How does a small helical protein hold on to the face of a beta sheet? The side chains on this site mix oily, polar and charged groups, and a binder has to cover the first without leaving the others buried and unpaired. Our target is an ACT domain-containing protein from Thermodesulfobacteriota.

Here is the target sequence: MDNRFIMTAFGKDRPGITADVTKLLYENGCNLEETTMTLLADEFTVILLFSCKDEHIDDQLLMECRRLERDKGISAFVRPLAKKREPKKSGFTELVLHV

And here is the starting minibinder, 73 residues long: SEGRDLQELMQLFKRAFGPDSPDPARARRELRRLYRRAAARSPRIRRFIRKFVRFSGDPEAIRMHEEMERELQ

Predicted starting complex, target first:
């Protein structure tokens, strides 16, 4: 079961800022699905859509967001996405259909 | 500036829809107020917030964004 999340990270632009945020995902076994970023003057904002396999990752992600803020000056928040894709459903044989 | 406005909007989204927020209702009121001014003055902010809200998939954020857009007209 893949738990999906959205994270928003923002702060003053500087070298390595995107790498700091994406490294957080890789170190926690998460897969980046989509990302978008904007820079306005010296302020950056990045949005990350990603999935993780660990059932208890929510608390770890909250801790990681607090570390980003404390250690790197990157404000971040994360929230779970409730959306799930159902597999294709079967007909008379009761096989599961994937979508 | 646009950058400062966007930063303030994102902080308010964090307080309005993020975890551990002490007063999300107040944050949503402040968010509506700032969005009206910032989105009216900056097409880039308006486009970015639309994309962010769609990306989030949060029904409450989507509905609030739709309401805020109607208020701009």
């Amino acid at each position: 079961m893949d738990n999906r999340f959205i994270m928003t990270a923002f702060g003053k632009d500087r070298p390595g800022i995107t790498a700091d945020v994406t490294k957080l995902l890789y170190e926690n076994g998460c897969n980046l699905e989509e990302t978008t970023m904007t820079l306005l003057a010296d302020e950056f904002t990045v949005i990350l859509l990603f999935s993780c396999k660990d059932e208890h990752i929510d608390d770890q992600l909250l801790m990681e967001c607090r570390r980003l803020e404390r250690d790197k000056g990157i404000s971040a928040f994360v929230r779970p996405l409730a959306k799930k894709r159902e597999p294709k459903k079967s007909g008379f044989t009761e096989l599961v259909l994937h979508v | 500036s646009e950058g400062r406005d966007l930063q303030e909007l994102m902080q308010l989204f964090k307080r309005a829809f993020g975890p551990d927020s002490p007063d999300p209702a107040r944050a949503r009121r402040e968010l509506r107020r700032l969005y009206r001014r910032a989105a009216a003055r900056s097409p880039r902010i308006r486009r970015f917030i639309r994309k962010f809200v769609r990306f989030s998939g949060d029904p409450e954020a989507i509905r609030m964004h739709e309401e805020m857009e109607r208020e701009l007209q």

The structures and effects that follow are all model-based predictions, and none has been tested experimentally. Each variant carries one edit and is compared with the parent sequence, meaning the best design so far.

We begin with aspartate 58 to leucine, in a binder loop. The starting design has no reliable placement on the target, so we cannot say what the aspartate touches. In the model, the edit appears to leave binding unaffected. The placement stays uncertain, and we keep the aspartate.

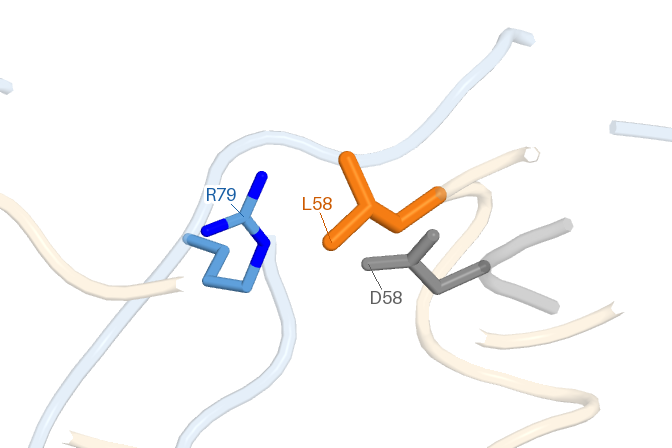
Aspartate 58 to leucine near target Arg79, with the old side chain in gray, the new one in orange and target residues in blue. Only one of the repeated predictions is pictured each time, with dashes for its possible hydrogen bonds; the text goes by what most predictions agree on, which may be fewer bonds.

Next is glutamate 2 to alanine, in the binder's first helix, again without known contacts. This variant's predicted affinity is lower than that of the parent sequence. An acid near a helix's beginning often stabilizes it, but with no dependable pose that is only a guess.

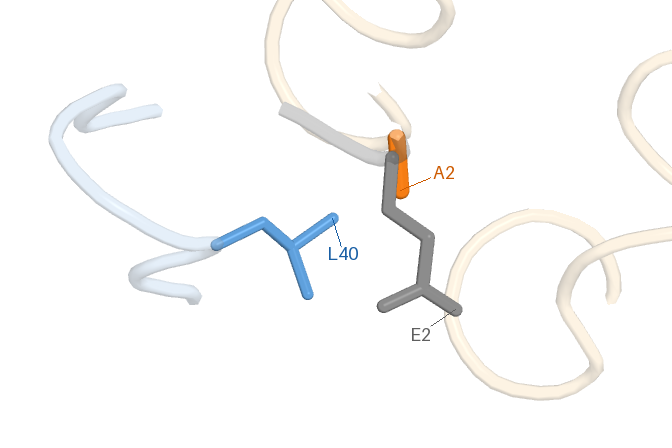
Glutamate 2 to alanine, with target Leu40.

Along the same helix we have leucine 6 to phenylalanine, where the leucine's partners are equally uncertain. The edit is a predicted setback for binding. The larger ring brings no settled pose, so contacts cannot explain the loss.

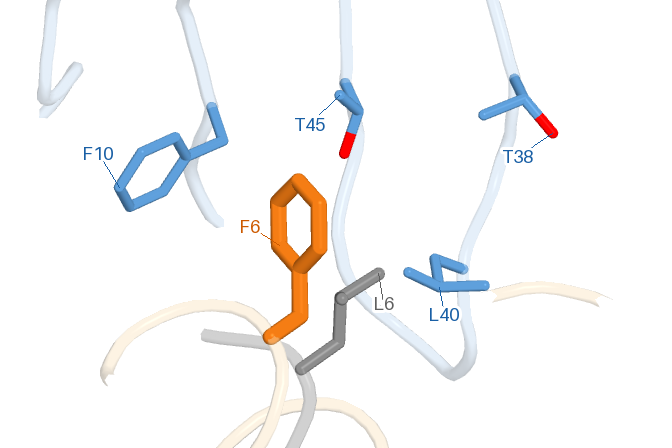
Leucine 6 to phenylalanine, with target Phe10, Thr38, Leu40 and Thr45.

Now take phenylalanine 48 to histidine, in the third helix, where the old ring has no contacts we can trust. The change is predicted to help binding. A credible pose emerges, with the histidine lying against target Thr38, Thr45 and Ile47 and hydrogen bonding to Thr38. A ring with polar nitrogens plausibly suits threonines, which offer both methyl and hydroxyl groups. His48 joins the parent sequence.

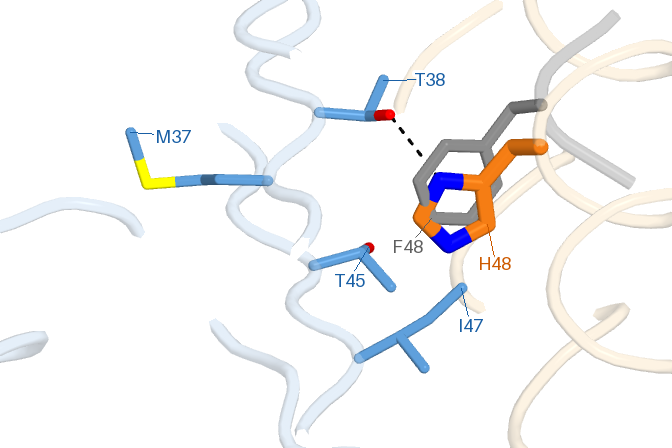
Phenylalanine 48 to histidine, with target Met37, Thr38, Thr45 and Ile47.

Back in the first helix comes glycine 3 to proline. The glycine just grazes target Leu40 and Glu43. Carrying proline, the binder is predicted to bind far worse than the parent sequence. The pose becomes unreliable, perhaps because proline's rigid ring constrains the backbone close to the target.

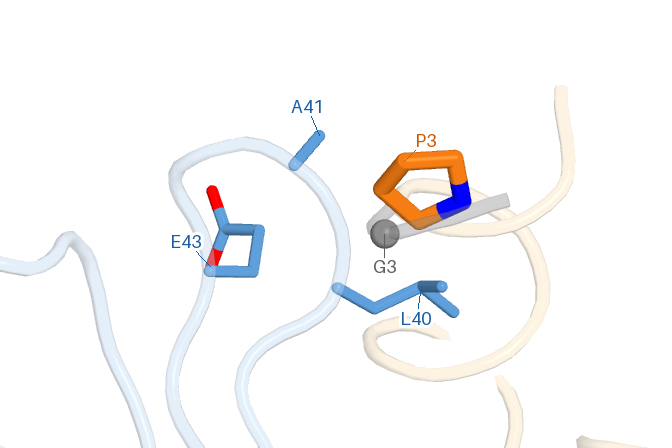
Glycine 3 to proline, with target Leu40, Ala41 and Glu43.

Serine 56 to lysine alters a third-helix residue that brushes target Ile6 and Leu81. As modeled, it appears to impair binding severely. No clear pose survives, and a long, positive side chain may be hard to accommodate beside these hydrophobic residues.

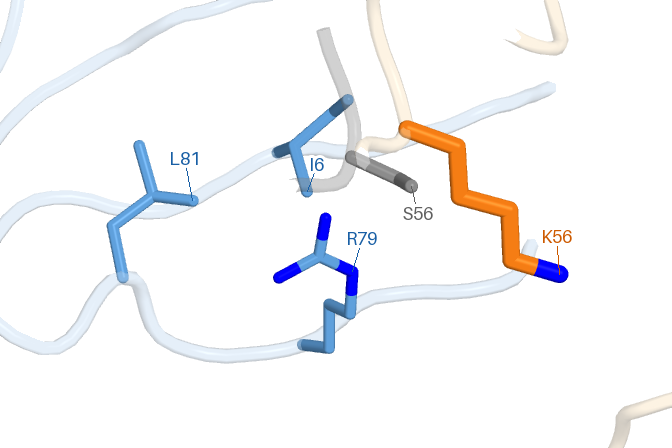
Serine 56 to lysine, with target Ile6, Arg79 and Leu81.

With glutamine 11 to isoleucine, we replace a first-helix residue that rests on target Phe10. The computed affinity is lower than the parent's. The placement turns uncertain, suggesting that an aromatic neighbor is not reason enough to trade a flexible amide for a branched hydrocarbon.

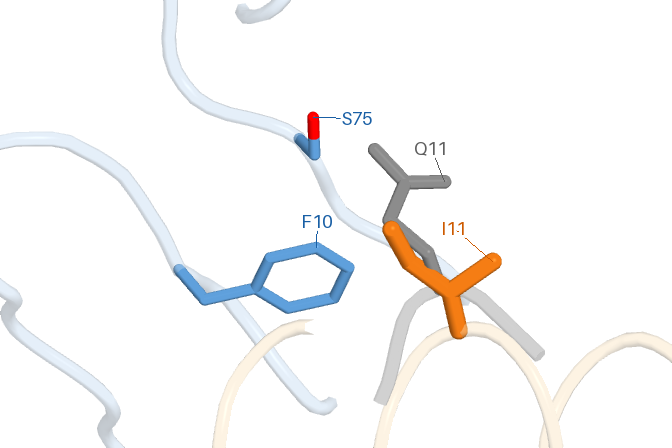
Glutamine 11 to isoleucine, with target Phe10 and Ser75.

Consider arginine 4 to leucine. This first-helix arginine sits near a like charge, target Lys12. The edit is a major predicted setback, and the pose is no longer dependable. Removing a repulsion ought to help, so the contacts do not explain this result.

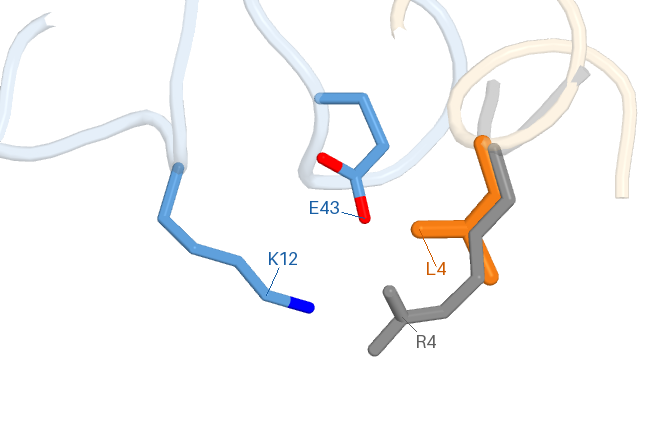
Arginine 4 to leucine, overlaid on the earlier pose, with target Lys12 and Glu43.

In the third helix, lysine 51 to isoleucine changes a residue that leans on target Thr36. The change is predicted to hurt binding badly. The binder loses its defined position, possibly because isoleucine lacks the reach and the water-friendly tip of lysine.

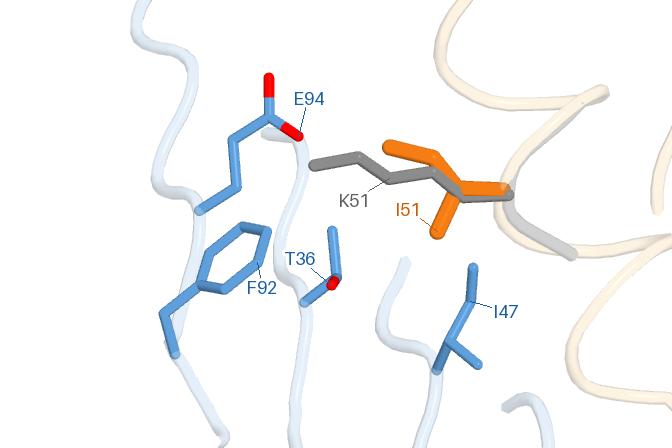
Lysine 51 to isoleucine, overlaid on the earlier pose, with target Thr36, Ile47, Phe92 and Glu94.

Methionine 10 to threonine takes us to a first-helix side chain lying across target Thr8 and Phe10. With threonine, the binder is expected to bind far worse than the parent sequence. Its placement becomes doubtful, and a short, polar residue probably cannot cover the same surface.

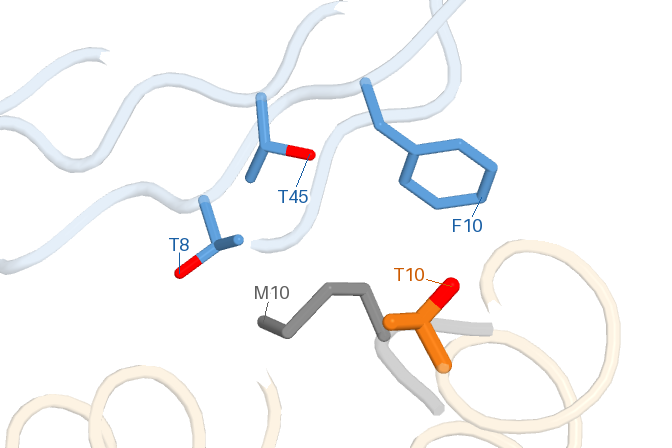
Methionine 10 to threonine, with target Thr8, Phe10 and Thr45.

Proline 19 to phenylalanine falls in a binder loop, where the proline makes no lasting target contact. In the model, binding appears unaffected. The new ring does reach target Leu62, but an added contact need not bring a net gain, and the proline stays.

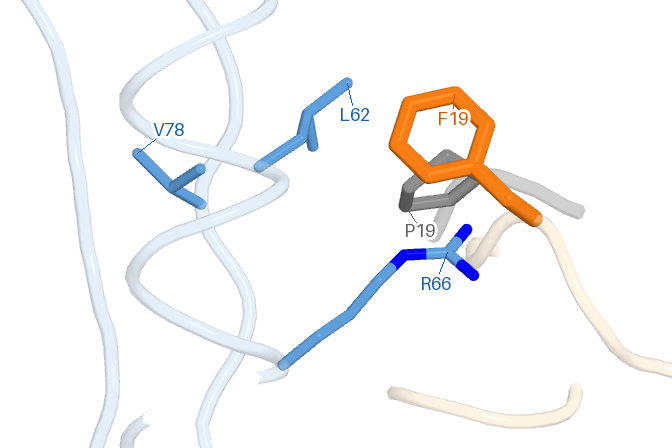
Proline 19 to phenylalanine, with target Leu62, Arg66 and Val78.

Arginine 47 to histidine, in the third helix, also replaces a residue with no consistent target partner. This variant's predicted affinity is lower than the parent's. The pose grows uncertain, which direct contacts cannot explain, although histidine is generally a poorer helix former.

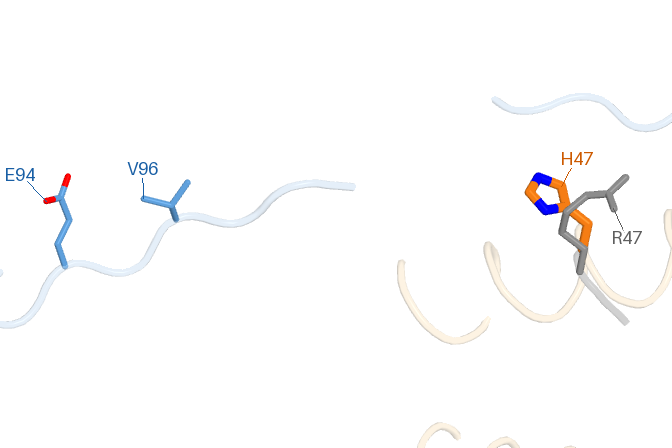
Arginine 47 to histidine, with target Glu94 and Val96.

We return to the binder residue covering target Thr8 and Phe10 with methionine 10 to valine. The edit is a large predicted setback, again leaving no trustworthy pose. Valine is nonpolar, so threonine's hydroxyl is unlikely to be the whole problem. Both replacements are short and branch next to the backbone, which suggests that this position needs length and flexibility.

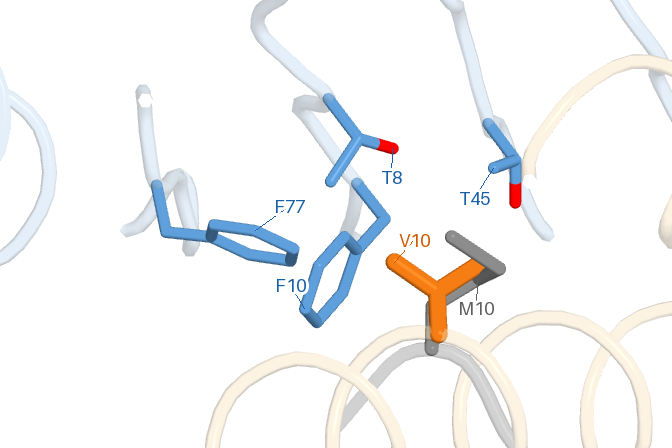
Methionine 10 to valine, overlaid on the earlier pose, with target Thr8, Phe10, Thr45 and Phe77.

Now phenylalanine 52 to isoleucine, in the third helix, where the ring contacts target Ile6, Thr8, Ile47 and Phe77. The change is predicted to help binding greatly. The pose shifts, and the isoleucine settles against target Thr38 and Thr45. Binder Leu6, Lys14 and His48 gain contacts with target Glu43, Phe10 and Leu39, respectively. Meanwhile binder Glu2 leaves target Leu40, Leu6 leaves target Thr38, and Gln7 loses a hydrogen bond to the backbone of target Gly11. The smaller side chain probably lets the helices seat better on the sheet, and we carry Ile52 forward.

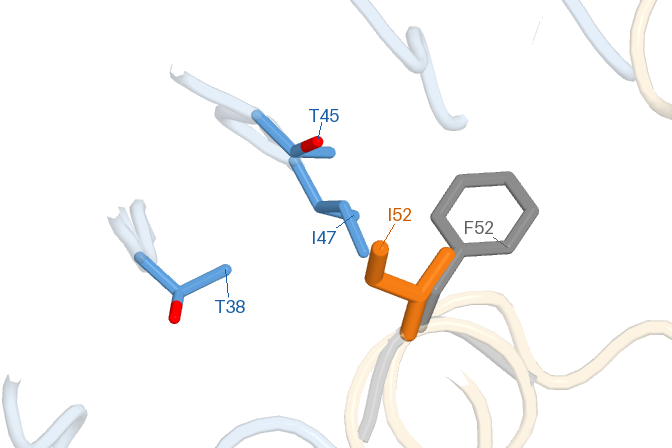
Phenylalanine 52 to isoleucine, with the old binder overlaid on the new pose, beside target Thr38, Thr45 and Ile47.

Aspartate 20 to glutamate lengthens a loop residue that forms a salt bridge with target Arg66. Carrying it, the binder is predicted to bind like the parent sequence. The bridge persists and the glutamate also touches target Leu62, so either acid seems to serve. We retain the aspartate.

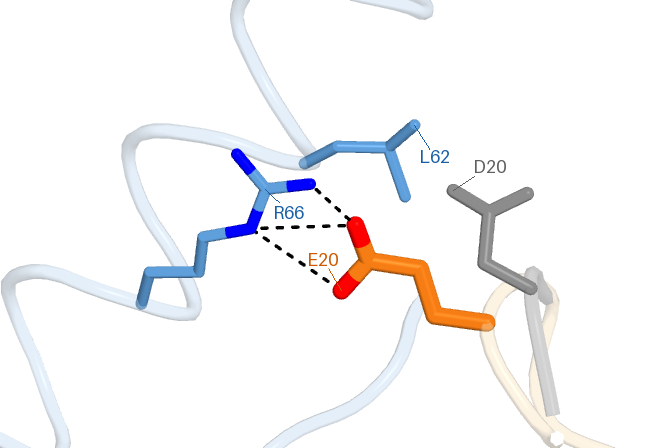
Aspartate 20 to glutamate, with target Leu62 and Arg66.

Next comes serine 56 to asparagine. In the current pose, the serine has a backbone hydrogen bond with target Arg79. As modeled, the edit appears to enhance binding. Asparagine keeps that bond and adds one to target Thr8, while binder Phe13 and Lys51 now meet target Phe77 and Thr38. A compact, neutral amide seems to fit where lysine did not, though lysine was tried in an earlier parent. Asn56 enters the parent sequence.

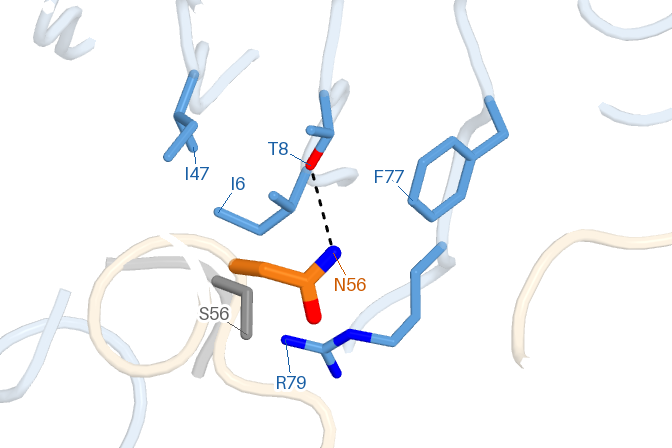
Serine 56 to asparagine, with target Ile6, Thr8, Ile47, Phe77 and Arg79.

Glycine 3 to isoleucine revisits a residue that now only skims target Ala41 and Glu43. The predicted affinity is about the same as the parent's. The isoleucine rests on target Glu43, and binder Gln7 gains contact and a hydrogen bond there too. But target Thr38 loses its hydrogen bond with binder His48 and its contacts with Lys51 and Ile52. The gains and losses may cancel, and glycine remains. Bulk seems tolerable here, which points to backbone constraint as proline's problem.

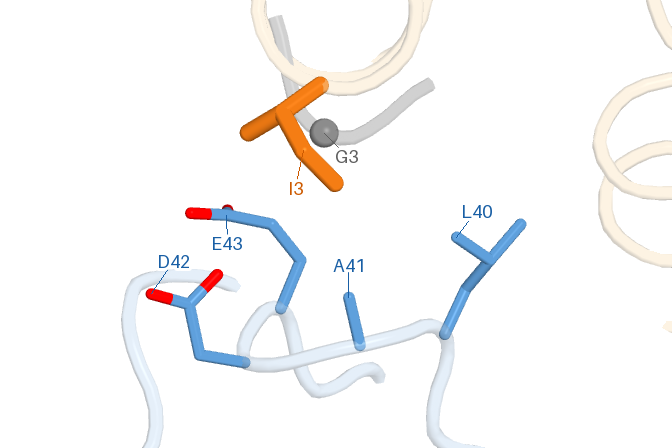
Glycine 3 to isoleucine, with target Leu40, Ala41, Asp42 and Glu43.

Lysine 14 to phenylalanine changes a first-helix residue that lies along target Phe10 and Phe77 and forms a salt bridge with target Glu69. The edit is a severe predicted setback. The ring keeps the aromatic contacts, and binder Pro19 reaches target Phe77, but the salt bridge disappears, as does the hydrogen bond from binder Gln11 to target Ser75. Those polar losses probably outweigh any benefit from the ring.

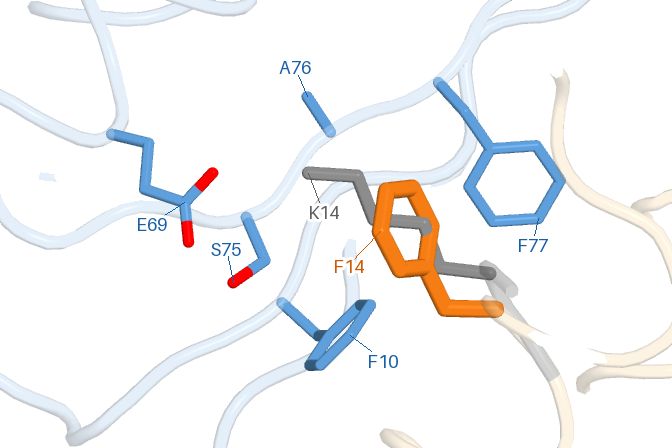
Lysine 14 to phenylalanine, with target Phe10, Glu69, Ser75, Ala76 and Phe77.

Lysine 14 to tyrosine offers a ring with a hydroxyl in place of that same lysine, the partner of target Phe10, Phe77 and Glu69. This change is predicted to hurt binding greatly. Tyrosine also touches both target rings without a salt bridge. Binder Pro19 meets target Phe77 and Lys51 hydrogen bonds to the backbone of target Met37, while Gln11 slips off target Phe10. Both aromatic variants lack the charge, making its loss the likeliest shared cause.

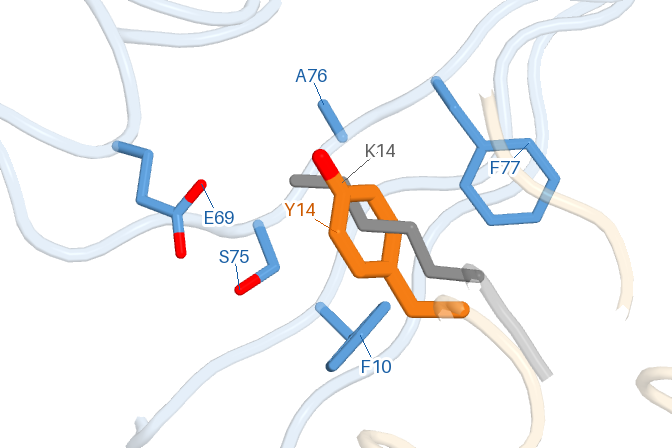
Lysine 14 to tyrosine, with target Phe10, Glu69, Ser75, Ala76 and Phe77.

The best design therefore carries phenylalanine 48 to histidine, phenylalanine 52 to isoleucine and serine 56 to asparagine. It is predicted to bind far better than the starting design, and its modeled interface is well defined.

Here is its sequence: SEGRDLQELMQLFKRAFGPDSPDPARARRELRRLYRRAAARSPRIRRHIRKIVRFNGDPEAIRMHEEMERELQ

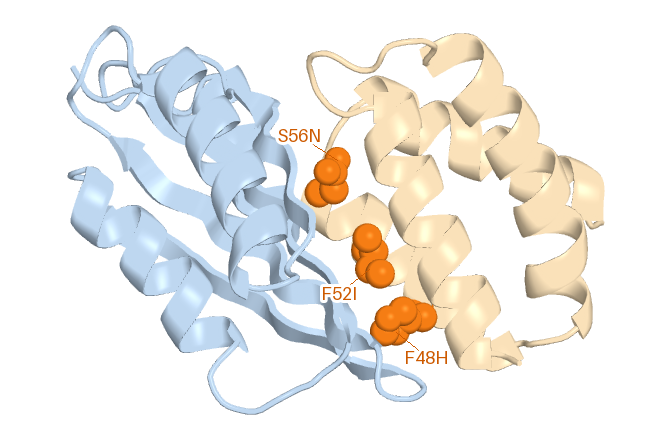
The final complex, with the target in pale blue, the binder in pale orange and side chains that differ from the start as orange spheres.

So what does this target want? Along the binder's third helix, the predictions favor moderate size and well-placed polar groups: histidine at 48 to hydrogen bond with target Thr38, isoleucine at 52 against target Thr38, Thr45 and Ile47, and asparagine at 56 to pair with target Thr8. Beside them, binder Lys51 touches target Thr38, Phe55 covers target Thr36 and Ile47, and the backbone at 56 and 57 bonds with target Arg79.

On the first helix, they favor leucine at 6 against target Leu40 and Glu43, a long methionine at 10 on target Phe10, and glutamine at 11 bonding to target Ser75. Lysine at 14 suits its place by laying its hydrocarbon stem along target Phe10 and Phe77 while its charge meets target Glu69. In the following loop, either acid at 20 can pair with target Arg66.

The predictions argue against proline at binder position 3, short branched residues at 10, aromatic rings at 14, phenylalanine at 6, 48 or 52, and lysine at 56. They also discourage the hydrophobic swaps tried at 4, 11 and 51, and the replacements tried for Glu2 and Arg47. What they favor is side chains that fit the sheet closely while giving its hydroxyls and charges a partner.